# Side-chain replacements in a nanobody against a superinfection exclusion protein

The target is a superinfection exclusion protein from Pseudomonadota.

Target sequence: MSALQVWWIPQVPMKAFTVPVASIEEAKKILTVLAAYDLFQYENNVKPDYCNAGGLSEYVDDAGEGEPGWVDWYDEEGRDIDDLMREEA

Starting nanobody, numbered sequentially along the chain: EVQLVESGGGLVQPGGSLTLSCAASGFTLRYKNVAWYRQAPGKKRELVAGIFSQGVPVYMDSVKGRFTISRDNAKNSVYLQMNSLRAEDTAVYYCATARRYTPSLTEEELDLWGQGTLVTVSS

Predicted starting complex, target first:
């Protein structure tokens, strides 16, 4: 029941844009679309060259010192969302 | 007490190299986003490079290809390797992170800053 949230920075250091997601599969789709849209915009002269970043966060009961909060998401094997997407490619 | 301490600044000739260190005490940097900012005389403080908690580095265009950011969790430190230095790289360099979780590297969300280390690039 942990909440999941994709975060995306279209041009570092902009404040991250966040999207709640219901599952890891939804997160992968959203991250893929955000990356593809950045490239599409660049290739069509909508924006200049860019430096993007993205990832997946989860809300946990103990994000440090017993306080609930957001942290980066990792699977049971310690892989992040980028690792999972790379393996499927 | 939590703090970040930069070191490694100094005077160097154009084309030279320096390694800056950012050491954390009182907390672990392992899962923190860390940014290097710099401020030249008469200019606003600007992002130079960052490293996200998952290990992905980012660089501003002005330093891409010349600077490398890295992390050493065993020493609780982040480093900025600066090569091919130019006069315009002269600035006070700061490392920064956030006490609370944020995926952002903005100056506004990074609330823990070191005191800075001066880098001077001059003949």
């Amino acid at each position: 029941m942990s909440a999941l949230q994709v975060w995306w920075i279209p041009q570092v250091p902009m404040k991250a844009f966040t999207v709640p997601v219901a599952s890891i599969e939804e997160a992968k789709k959203i991250l893929t679309v955000l990356a593809a849209y950045d490239l599409f915009q660049y290739e069509n002269n909508v924006k200049p060259d860019y430096c993007n970043a993205g990832g997946l966060s989860e809300y946990v009961d103990d994000a440090g010192e017993g306080e609930p909060g957001w942290v980066d998401w990792y699977d049971e094997e310690g892989r992040d969302i980028d690792d999972l997407m790379r393996e499927e490619a | 007490e939590v703090q970040l301490v930069e070191s490694g600044g100094g005077l160097v000739q154009p084309g030279g190299s320096l390694t800056l260190s950012c050491a954390a005490s009182g907390f672990t940097l392992r899962y923190k986003n860390v940014a290097w900012y710099r401020q030249a005389p008469g200019k606003k403080r600007e992002l130079v490079a960052g490293i996200f908690s998952q290990g992905v580095p980012v660089y501003m265009d002005s330093v891409k290809g010349r600077f490398t950011i890295s992390r050493d969790n065993a020493k609780n430190s982040v480093y900025l390797q600066m090569n091919s230095l130019r006069a315009e790289d002269t600035a006070v360099y700061y490392c920064a992170t956030a006490r609370r979780y944020t995926p952002s590297l903005t100056e506004e969300e990074l609330d823990l800053w070191g005191q800075g280390t001066l880098v001077t690039v001059s003949s």

All structures and binding effects described here come from computation, and none has been measured.

## Trial 1: Tyr101Ser

Replacing Tyr101 in the binder's CDR3 with serine is expected to hurt greatly. The tyrosine lies against target Ser57, Trp70, Val71 and Asp72 and hydrogen-bonds to Ser57 and Asp72, whereas the variant has no reliable pose. Serine keeps a hydroxyl but is probably too short to reach across this site. The starting sequence remains the working design.

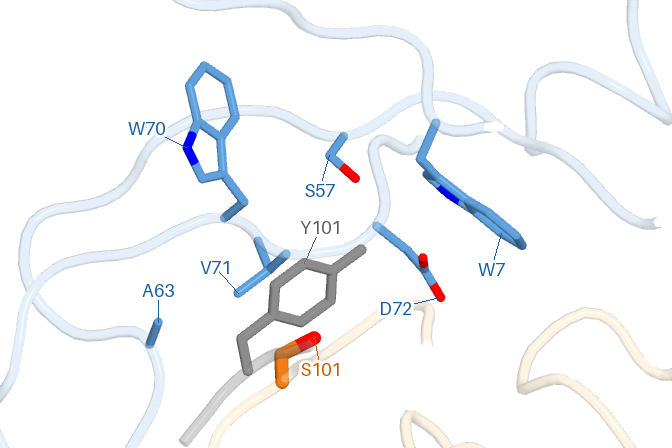
Tyr101Ser, with the old side chain in gray, the new one in orange, and target residues including Ser57, Trp70 and Asp72 in blue. Each close-up shows one of several predicted models, with close polar atoms joined by dashes; some don't hold up in repeat predictions, and the text doesn't count them.

## Trial 2: Pro103Trp

With Pro103Trp, also in CDR3, predicted affinity is far lower. Proline rests on target Trp7 and Ala16, and the tryptophan variant cannot be placed with confidence. The loop, with its present neighbouring side chains, may have no room for an indole ring.

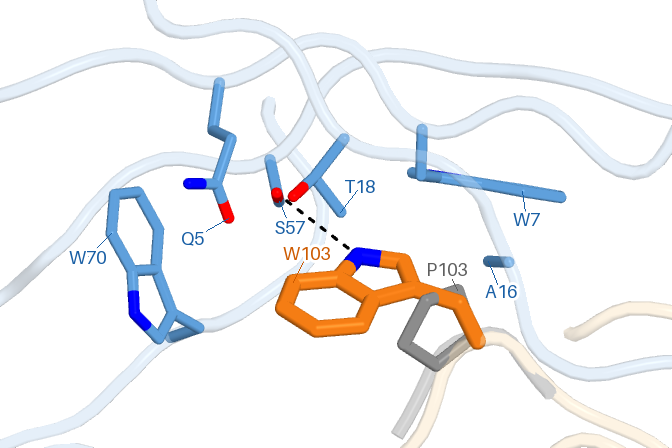
Pro103Trp beside target Trp7, Ala16, Ser57 and Trp70.

## Trial 3: Pro103Tyr

The calculation strongly disfavors Pro103Tyr. No dependable pose emerges to show what becomes of the contacts with target Trp7 and Ala16. Crowding is again plausible, and proline stays.

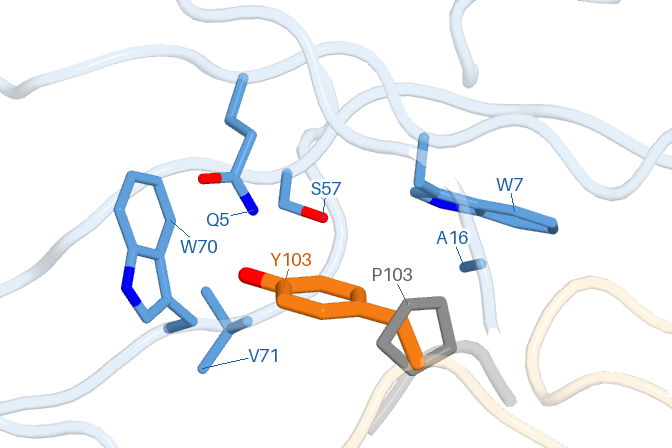
Pro103Tyr laid onto the working design's pose, near target Trp7, Ala16 and Trp70.

## Trial 4: Tyr101Lys

Tyr101Lys is far inferior by the score. Lysine might in principle pair with target Asp72, a hydrogen-bond partner of the tyrosine, yet the binding mode becomes uncertain. A flexible cation seems a poor match for the strand around target Trp70.

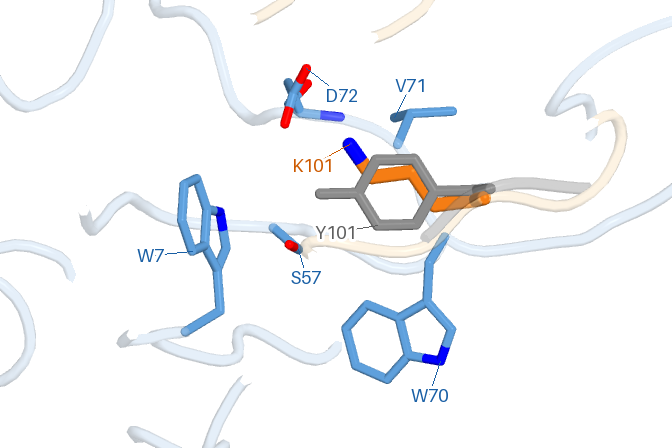
Tyr101Lys superposed on the working design's pose, with target Ser57, Trp70, Val71 and Asp72.

## Trial 5: Phe52Pro

In CDR2, Phe52Pro lowers predicted affinity. The phenyl ring covers a nonpolar patch of target Trp7, Ile9 and Ala53, while proline makes no lasting contact. Binder Met60 gains a contact with target Pro13, but CDR3 loses its hydrogen bond to target Ser57 and its packing against Ala16 and Lys15. Uncovering the patch probably accounts for part of the cost.

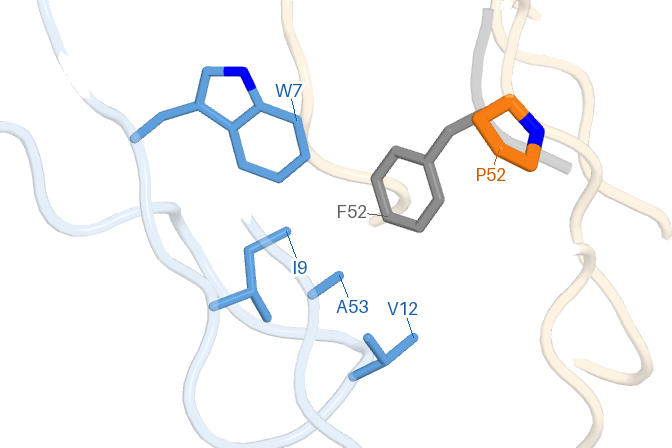
Phe52Pro facing target Trp7, Ile9, Val12 and Ala53.

## Trial 6: Leu105Tyr

The CDR3 replacement Leu105Tyr is disfavored by the calculation. Leucine only grazes target Val12 and Pro13, and tyrosine settles against Val12. The contacts do not explain the decline, and leucine is retained.

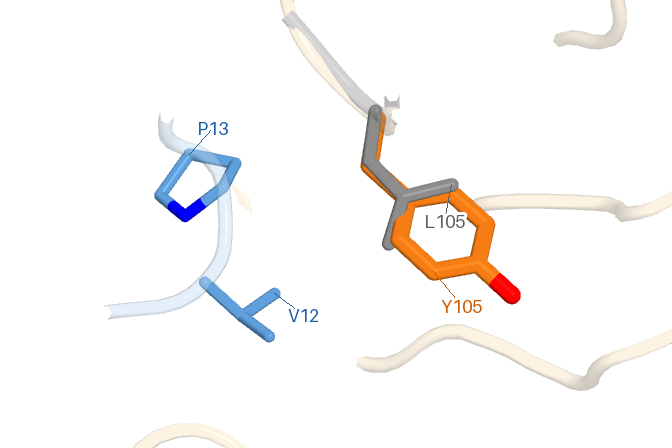
Leu105Tyr next to target Val12 and Pro13.

## Trial 7: Gln54Arg

Gln54Arg, in CDR2, is expected to help. Glutamine simply leans on target Asp80. Arginine preserves that contact, forms salt bridges with target Asp80 and Asp82, and hydrogen-bonds to the backbone of target Gly54. Its guanidinium group offers both positive charge and a spread of hydrogen-bond donors, which suits an acidic site with accessible backbone. These gains apparently outweigh the loss of the hydrogen bond from binder Tyr101 to target Ser57, and Arg54 enters the working design.

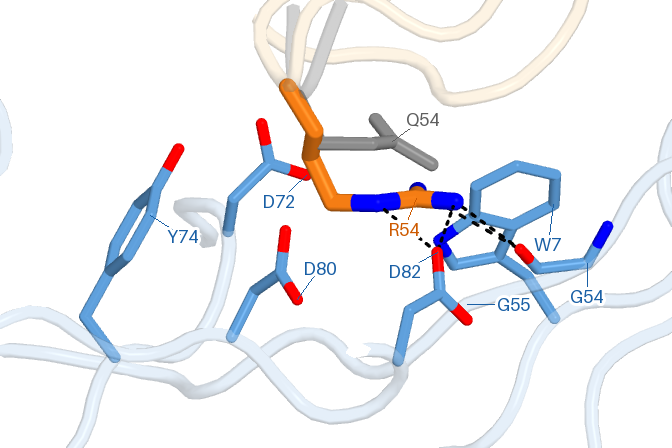
Gln54Arg among target Gly54, Asp72, Asp80 and Asp82.

## Trial 8: Ser53Leu and Arg54Met

Together, Ser53Leu and Arg54Met make predicted affinity much lower. In the working design, Ser53 hydrogen-bonds to target Asp72 while Arg54 pairs with target Asp80 and Asp82. The variant has no trustworthy pose. Nonpolar side chains would leave those carboxylates without partners, though the loss cannot be divided between the replacements.

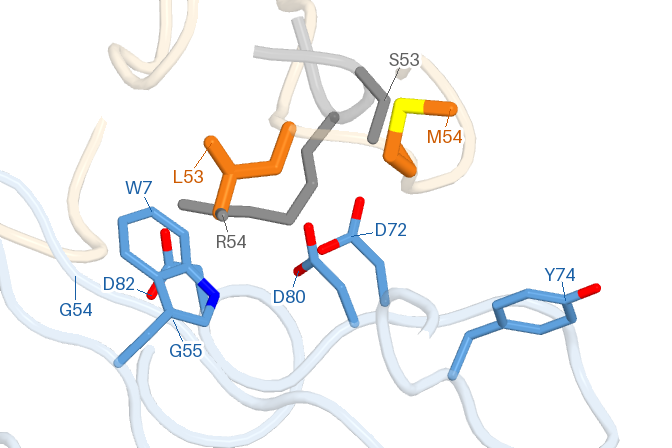
Ser53Leu and Arg54Met near target Asp72, Tyr74, Asp80 and Asp82.

## Trial 9: Leu105Met

Leu105Met leaves predicted affinity essentially unchanged. Methionine brushes target Val12 and Pro13 as lightly as leucine does, consistent with a peripheral position that accepts a nonpolar chain of similar size. The working design keeps leucine.

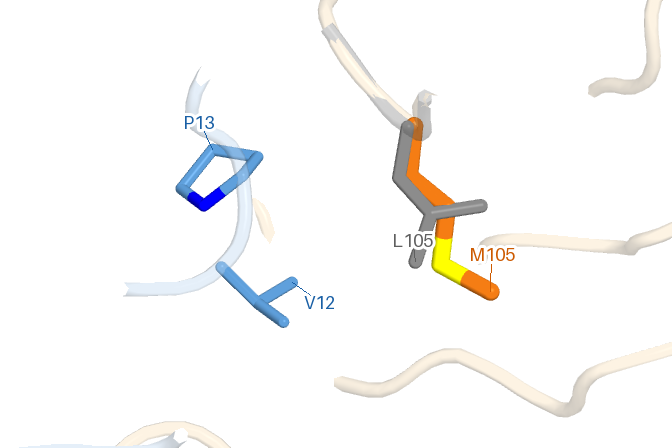
Leu105Met alongside target Val12 and Pro13.

## Trial 10: Arg99Lys

The calculation is indifferent to Arg99Lys in CDR3. Neither residue holds a persistent contact with the target, and the charge is conserved. A new contact between binder Glu109 and target Lys15 brings no clear benefit, so arginine stays.

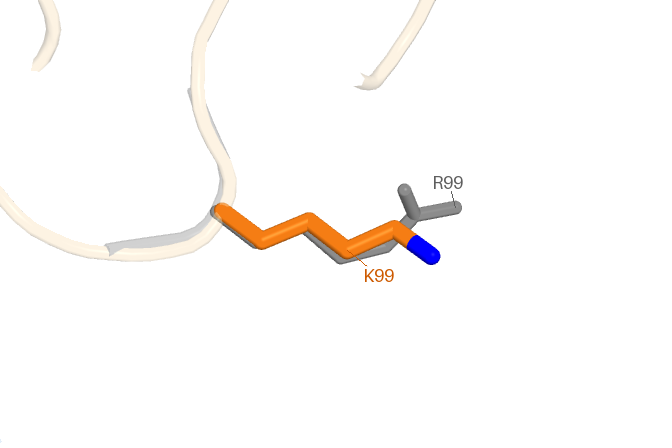
Arg99Lys, with no target residue near enough to be drawn.

## Trial 11: Pro103Gln

Pro103Gln is expected to hurt severely. Glutamine still meets target Trp7 but gives up Ala16. Nearby, binder Ser104 loses its hydrogen bond to the backbone of target Ala16, and binder Thr106 exchanges its contact with target Lys15 for one with Pro13. This spreading disturbance suggests that proline helps position the following stretch of loop in a way glutamine does not.

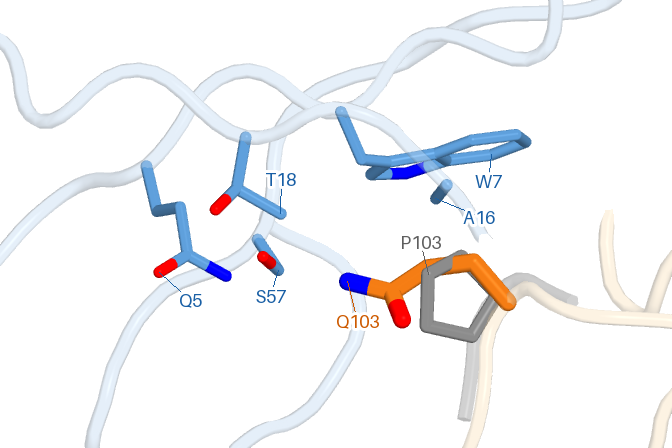
Pro103Gln with target Gln5, Trp7, Ala16 and Thr18.

## Trial 12: Ser53Tyr

By the score, Ser53Tyr is far inferior. Serine hydrogen-bonds to target Asp72, and with tyrosine no convincing complex is modelled. The ring carries its hydroxyl much farther out, so it probably overshoots the carboxylate and crowds the site.

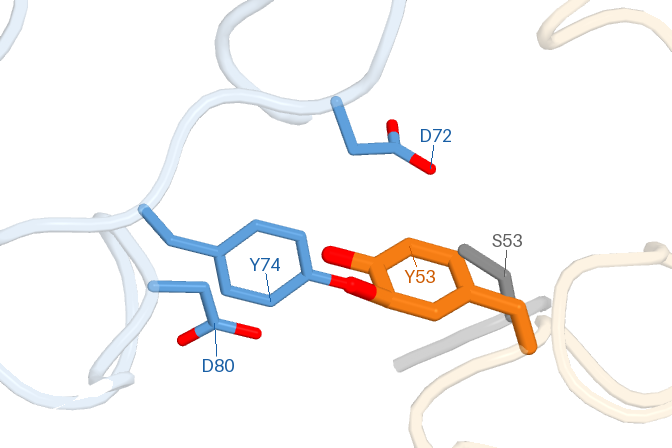
Ser53Tyr beside target Asp72, Tyr74 and Asp80.

## Trial 13: Arg54Lys and Tyr101Arg

The combination of Arg54Lys and Tyr101Arg is heavily disfavored by the calculation. It alters both the residue that pairs with target Asp80 and Asp82 and the one lying along target Trp70 to Asp72, and the resulting pose is too uncertain to interpret. This trial cannot tell whether lysine alone would serve at position 54.

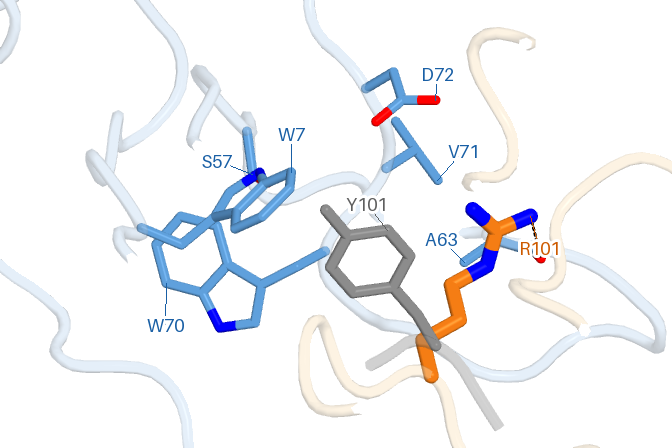
Tyr101Arg from the paired replacement, near target Ser57, Ala63, Trp70 and Asp72.

## Trial 14: Tyr101Arg

On its own, Tyr101Arg also gives much lower predicted affinity. The arginine touches target Val71 and forms a backbone-to-backbone hydrogen bond with target Ala63, but abandons tyrosine's contacts with Ser57, Trp70 and Asp72. Binder Ser104 and Thr106 lose their holds on target Ala16 and Lys15, respectively. A like-charge approach between binder Asp61 and target Asp49 disappears, evidently without compensating. This replacement could suffice to explain trial 13.

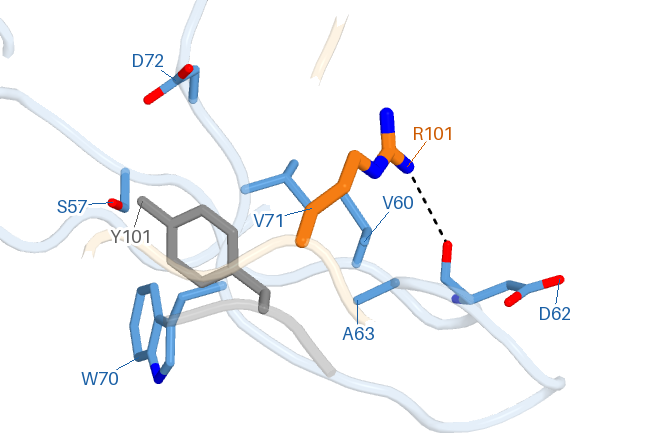
Tyr101Arg among target Asp62, Ala63, Trp70, Val71 and Asp72.

## Trial 15: Phe52Leu

Phe52Leu is inferior by the score. Where phenylalanine engages target Trp7, Ile9 and Ala53, leucine only skims Trp7, and binder Thr106 slips off target Lys15. Taken with the proline variant, this suggests that the patch needs the breadth of an aromatic ring as well as hydrophobicity.

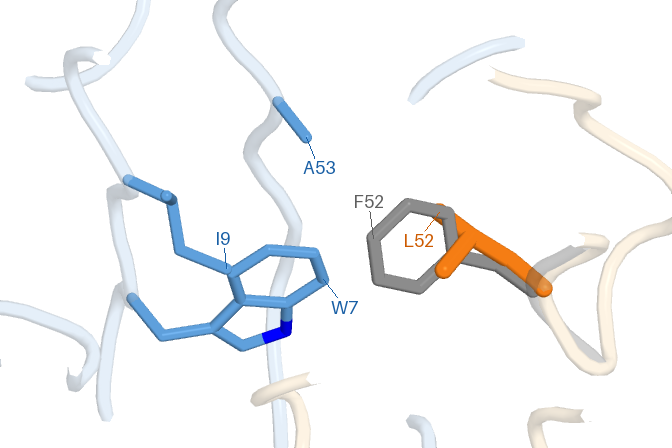
Phe52Leu opposite target Trp7, Ile9 and Ala53.

## Trial 16: Leu105Tyr

Repeated with Arg54 in place, Leu105Tyr is expected to hurt greatly. Leucine's glancing contacts give way to firmer packing on target Pro13, while binder Val58 loses contact with target Cys51 and binder Tyr101 no longer rests against target Asp72. The ring may shift the binder as a whole. In both backgrounds, closer contact here accompanies a poorer prediction.

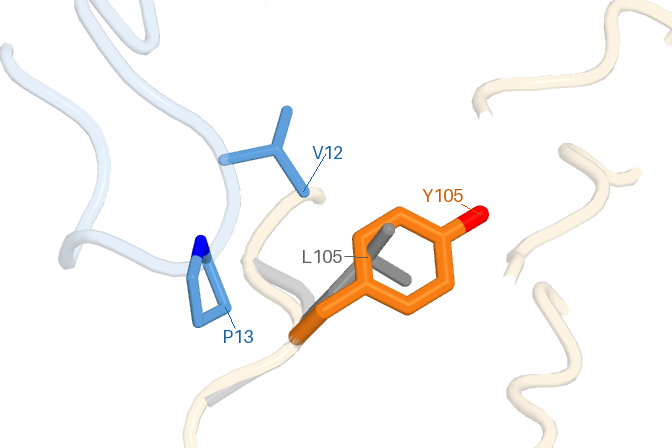
Leu105Tyr in the Arg54 background, with target Val12 and Pro13.

## Trial 17: Asn33Ser

Asn33Ser, in CDR1, gives higher predicted affinity. Neither side chain is in steady contact with the target, and the only changes elsewhere are losses of packing: binder Leu47, Val58 and Tyr101 against target Val12, Cys51 and Asp72, respectively. The contacts therefore leave the gain unexplained, although an effect on the binder's own loops is possible. Ser33 joins Arg54 in the working design.

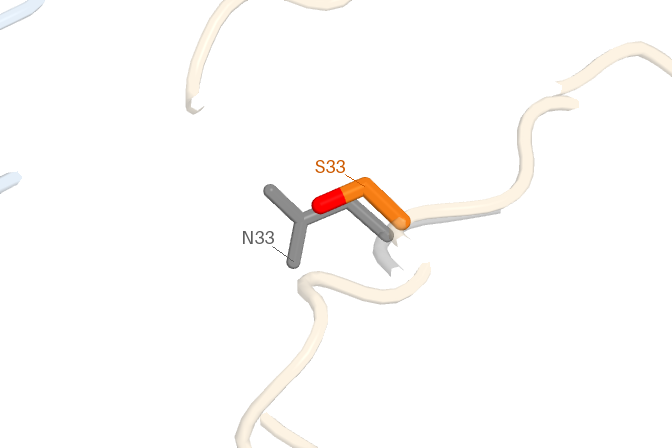
Asn33Ser, with no target residue within drawing range.

## Trial 18: Tyr101Asn and Thr106Ser

The CDR3 pair Tyr101Asn and Thr106Ser is favored by the calculation. Tyrosine packs against target Ser57, Trp70 and Val71 and, in this background, hydrogen-bonds to Ser57 and Asp72. Asparagine instead hydrogen-bonds to the backbone of target Ala63 and Trp70, a role suited to a compact amide that can both donate and accept. Binder Ser106 keeps threonine's contact with target Lys15, drops Met14, and gains a main-chain hydrogen bond with the backbone of Pro13.

CDR1 also engages: the backbone hydrogen bond linking binder Thr28 to target Glu65 is new, as is the packing of binder Tyr31 on target Ala63 and Gly64. Binder Pro103 loses contact with target Ala16. Removing the tyrosine ring may let the target's Ala63 loop approach, but neither replacement is tested alone, so the credit belongs to the pair. Both are carried forward.

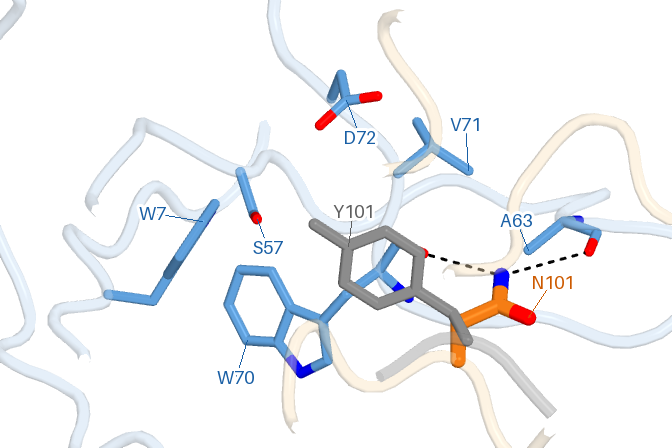
Tyr101Asn with target Ser57, Ala63, Trp70 and Asp72.

## Trial 19: Pro103Trp

In the new working design, Pro103Trp is about equal to proline by the score. Proline touches only target Trp7, whereas tryptophan also reaches Ser57, Trp70 and Val71, and both lies against and hydrogen-bonds to Asp72. This is largely the surface that binder Tyr101 covers in earlier designs, which suggests that the severe loss in trial 2 reflects rings competing for the same space. The added contacts yield no net gain, and proline is kept.

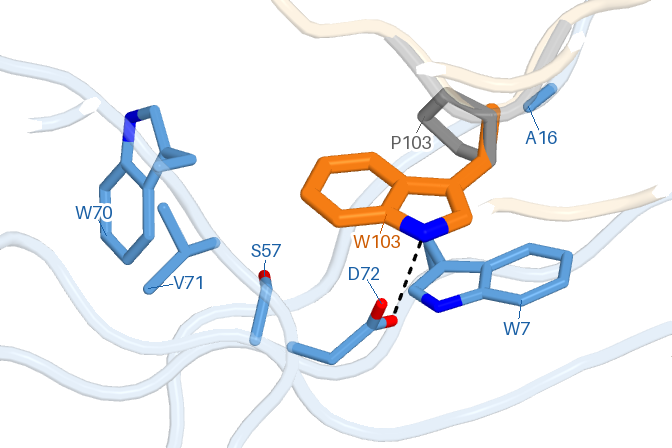
Pro103Trp in the Asn101 background, with target Trp7, Ser57, Trp70, Val71 and Asp72.

## The final design

The best design carries Asn33Ser, Gln54Arg, Tyr101Asn and Thr106Ser. Its predicted affinity is far higher than that of the starting nanobody, and its interface is modelled with confidence.

Final sequence: EVQLVESGGGLVQPGGSLTLSCAASGFTLRYKSVAWYRQAPGKKRELVAGIFSRGVPVYMDSVKGRFTISRDNAKNSVYLQMNSLRAEDTAVYYCATARRNTPSLSEEELDLWGQGTLVTVSS

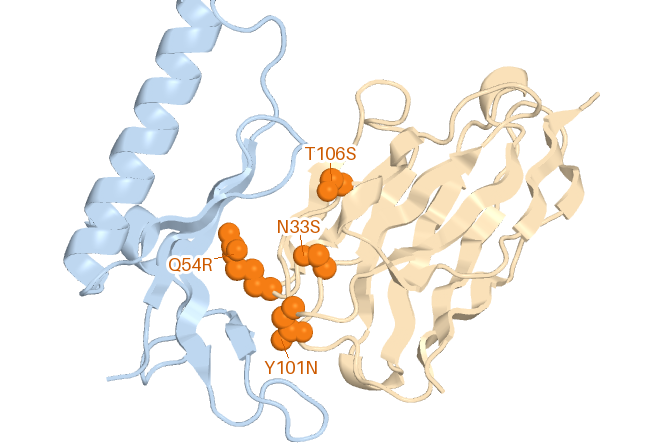
The whole final complex, with the target in pale blue, the binder in pale orange and the side chains that differ from the start as orange spheres.

## What the target wants from a binder

In CDR2, the predictions favor an aromatic ring at position 52 over target Trp7, Ile9 and Ala53, a small hydroxyl at 53 for target Asp72, and arginine at 54 for target Asp80 and Asp82.

In CDR3, they favor asparagine at 101 together with serine at 106, both bonding to target backbone, with Pro103 on target Trp7 and Ser104 bonded to the backbone of target Ala16. Around this core, binder Thr28 and Tyr31 meet the target loop from Ala63 to Glu65, binder Leu47, Val58 and Met60 cover target Val12 and Pro13, and binder Glu108 and Glu109 lie against target Lys15. Serine is preferred to asparagine at binder position 33, for reasons that remain unclear.

The predictions argue against proline or leucine at 52, tyrosine at 53 or 105, a nonpolar pair at 53 and 54, and serine or a long cation at 101. At 103, glutamine, tyrosine and tryptophan are all costly alongside Tyr101, and tryptophan is merely tolerated in the final background.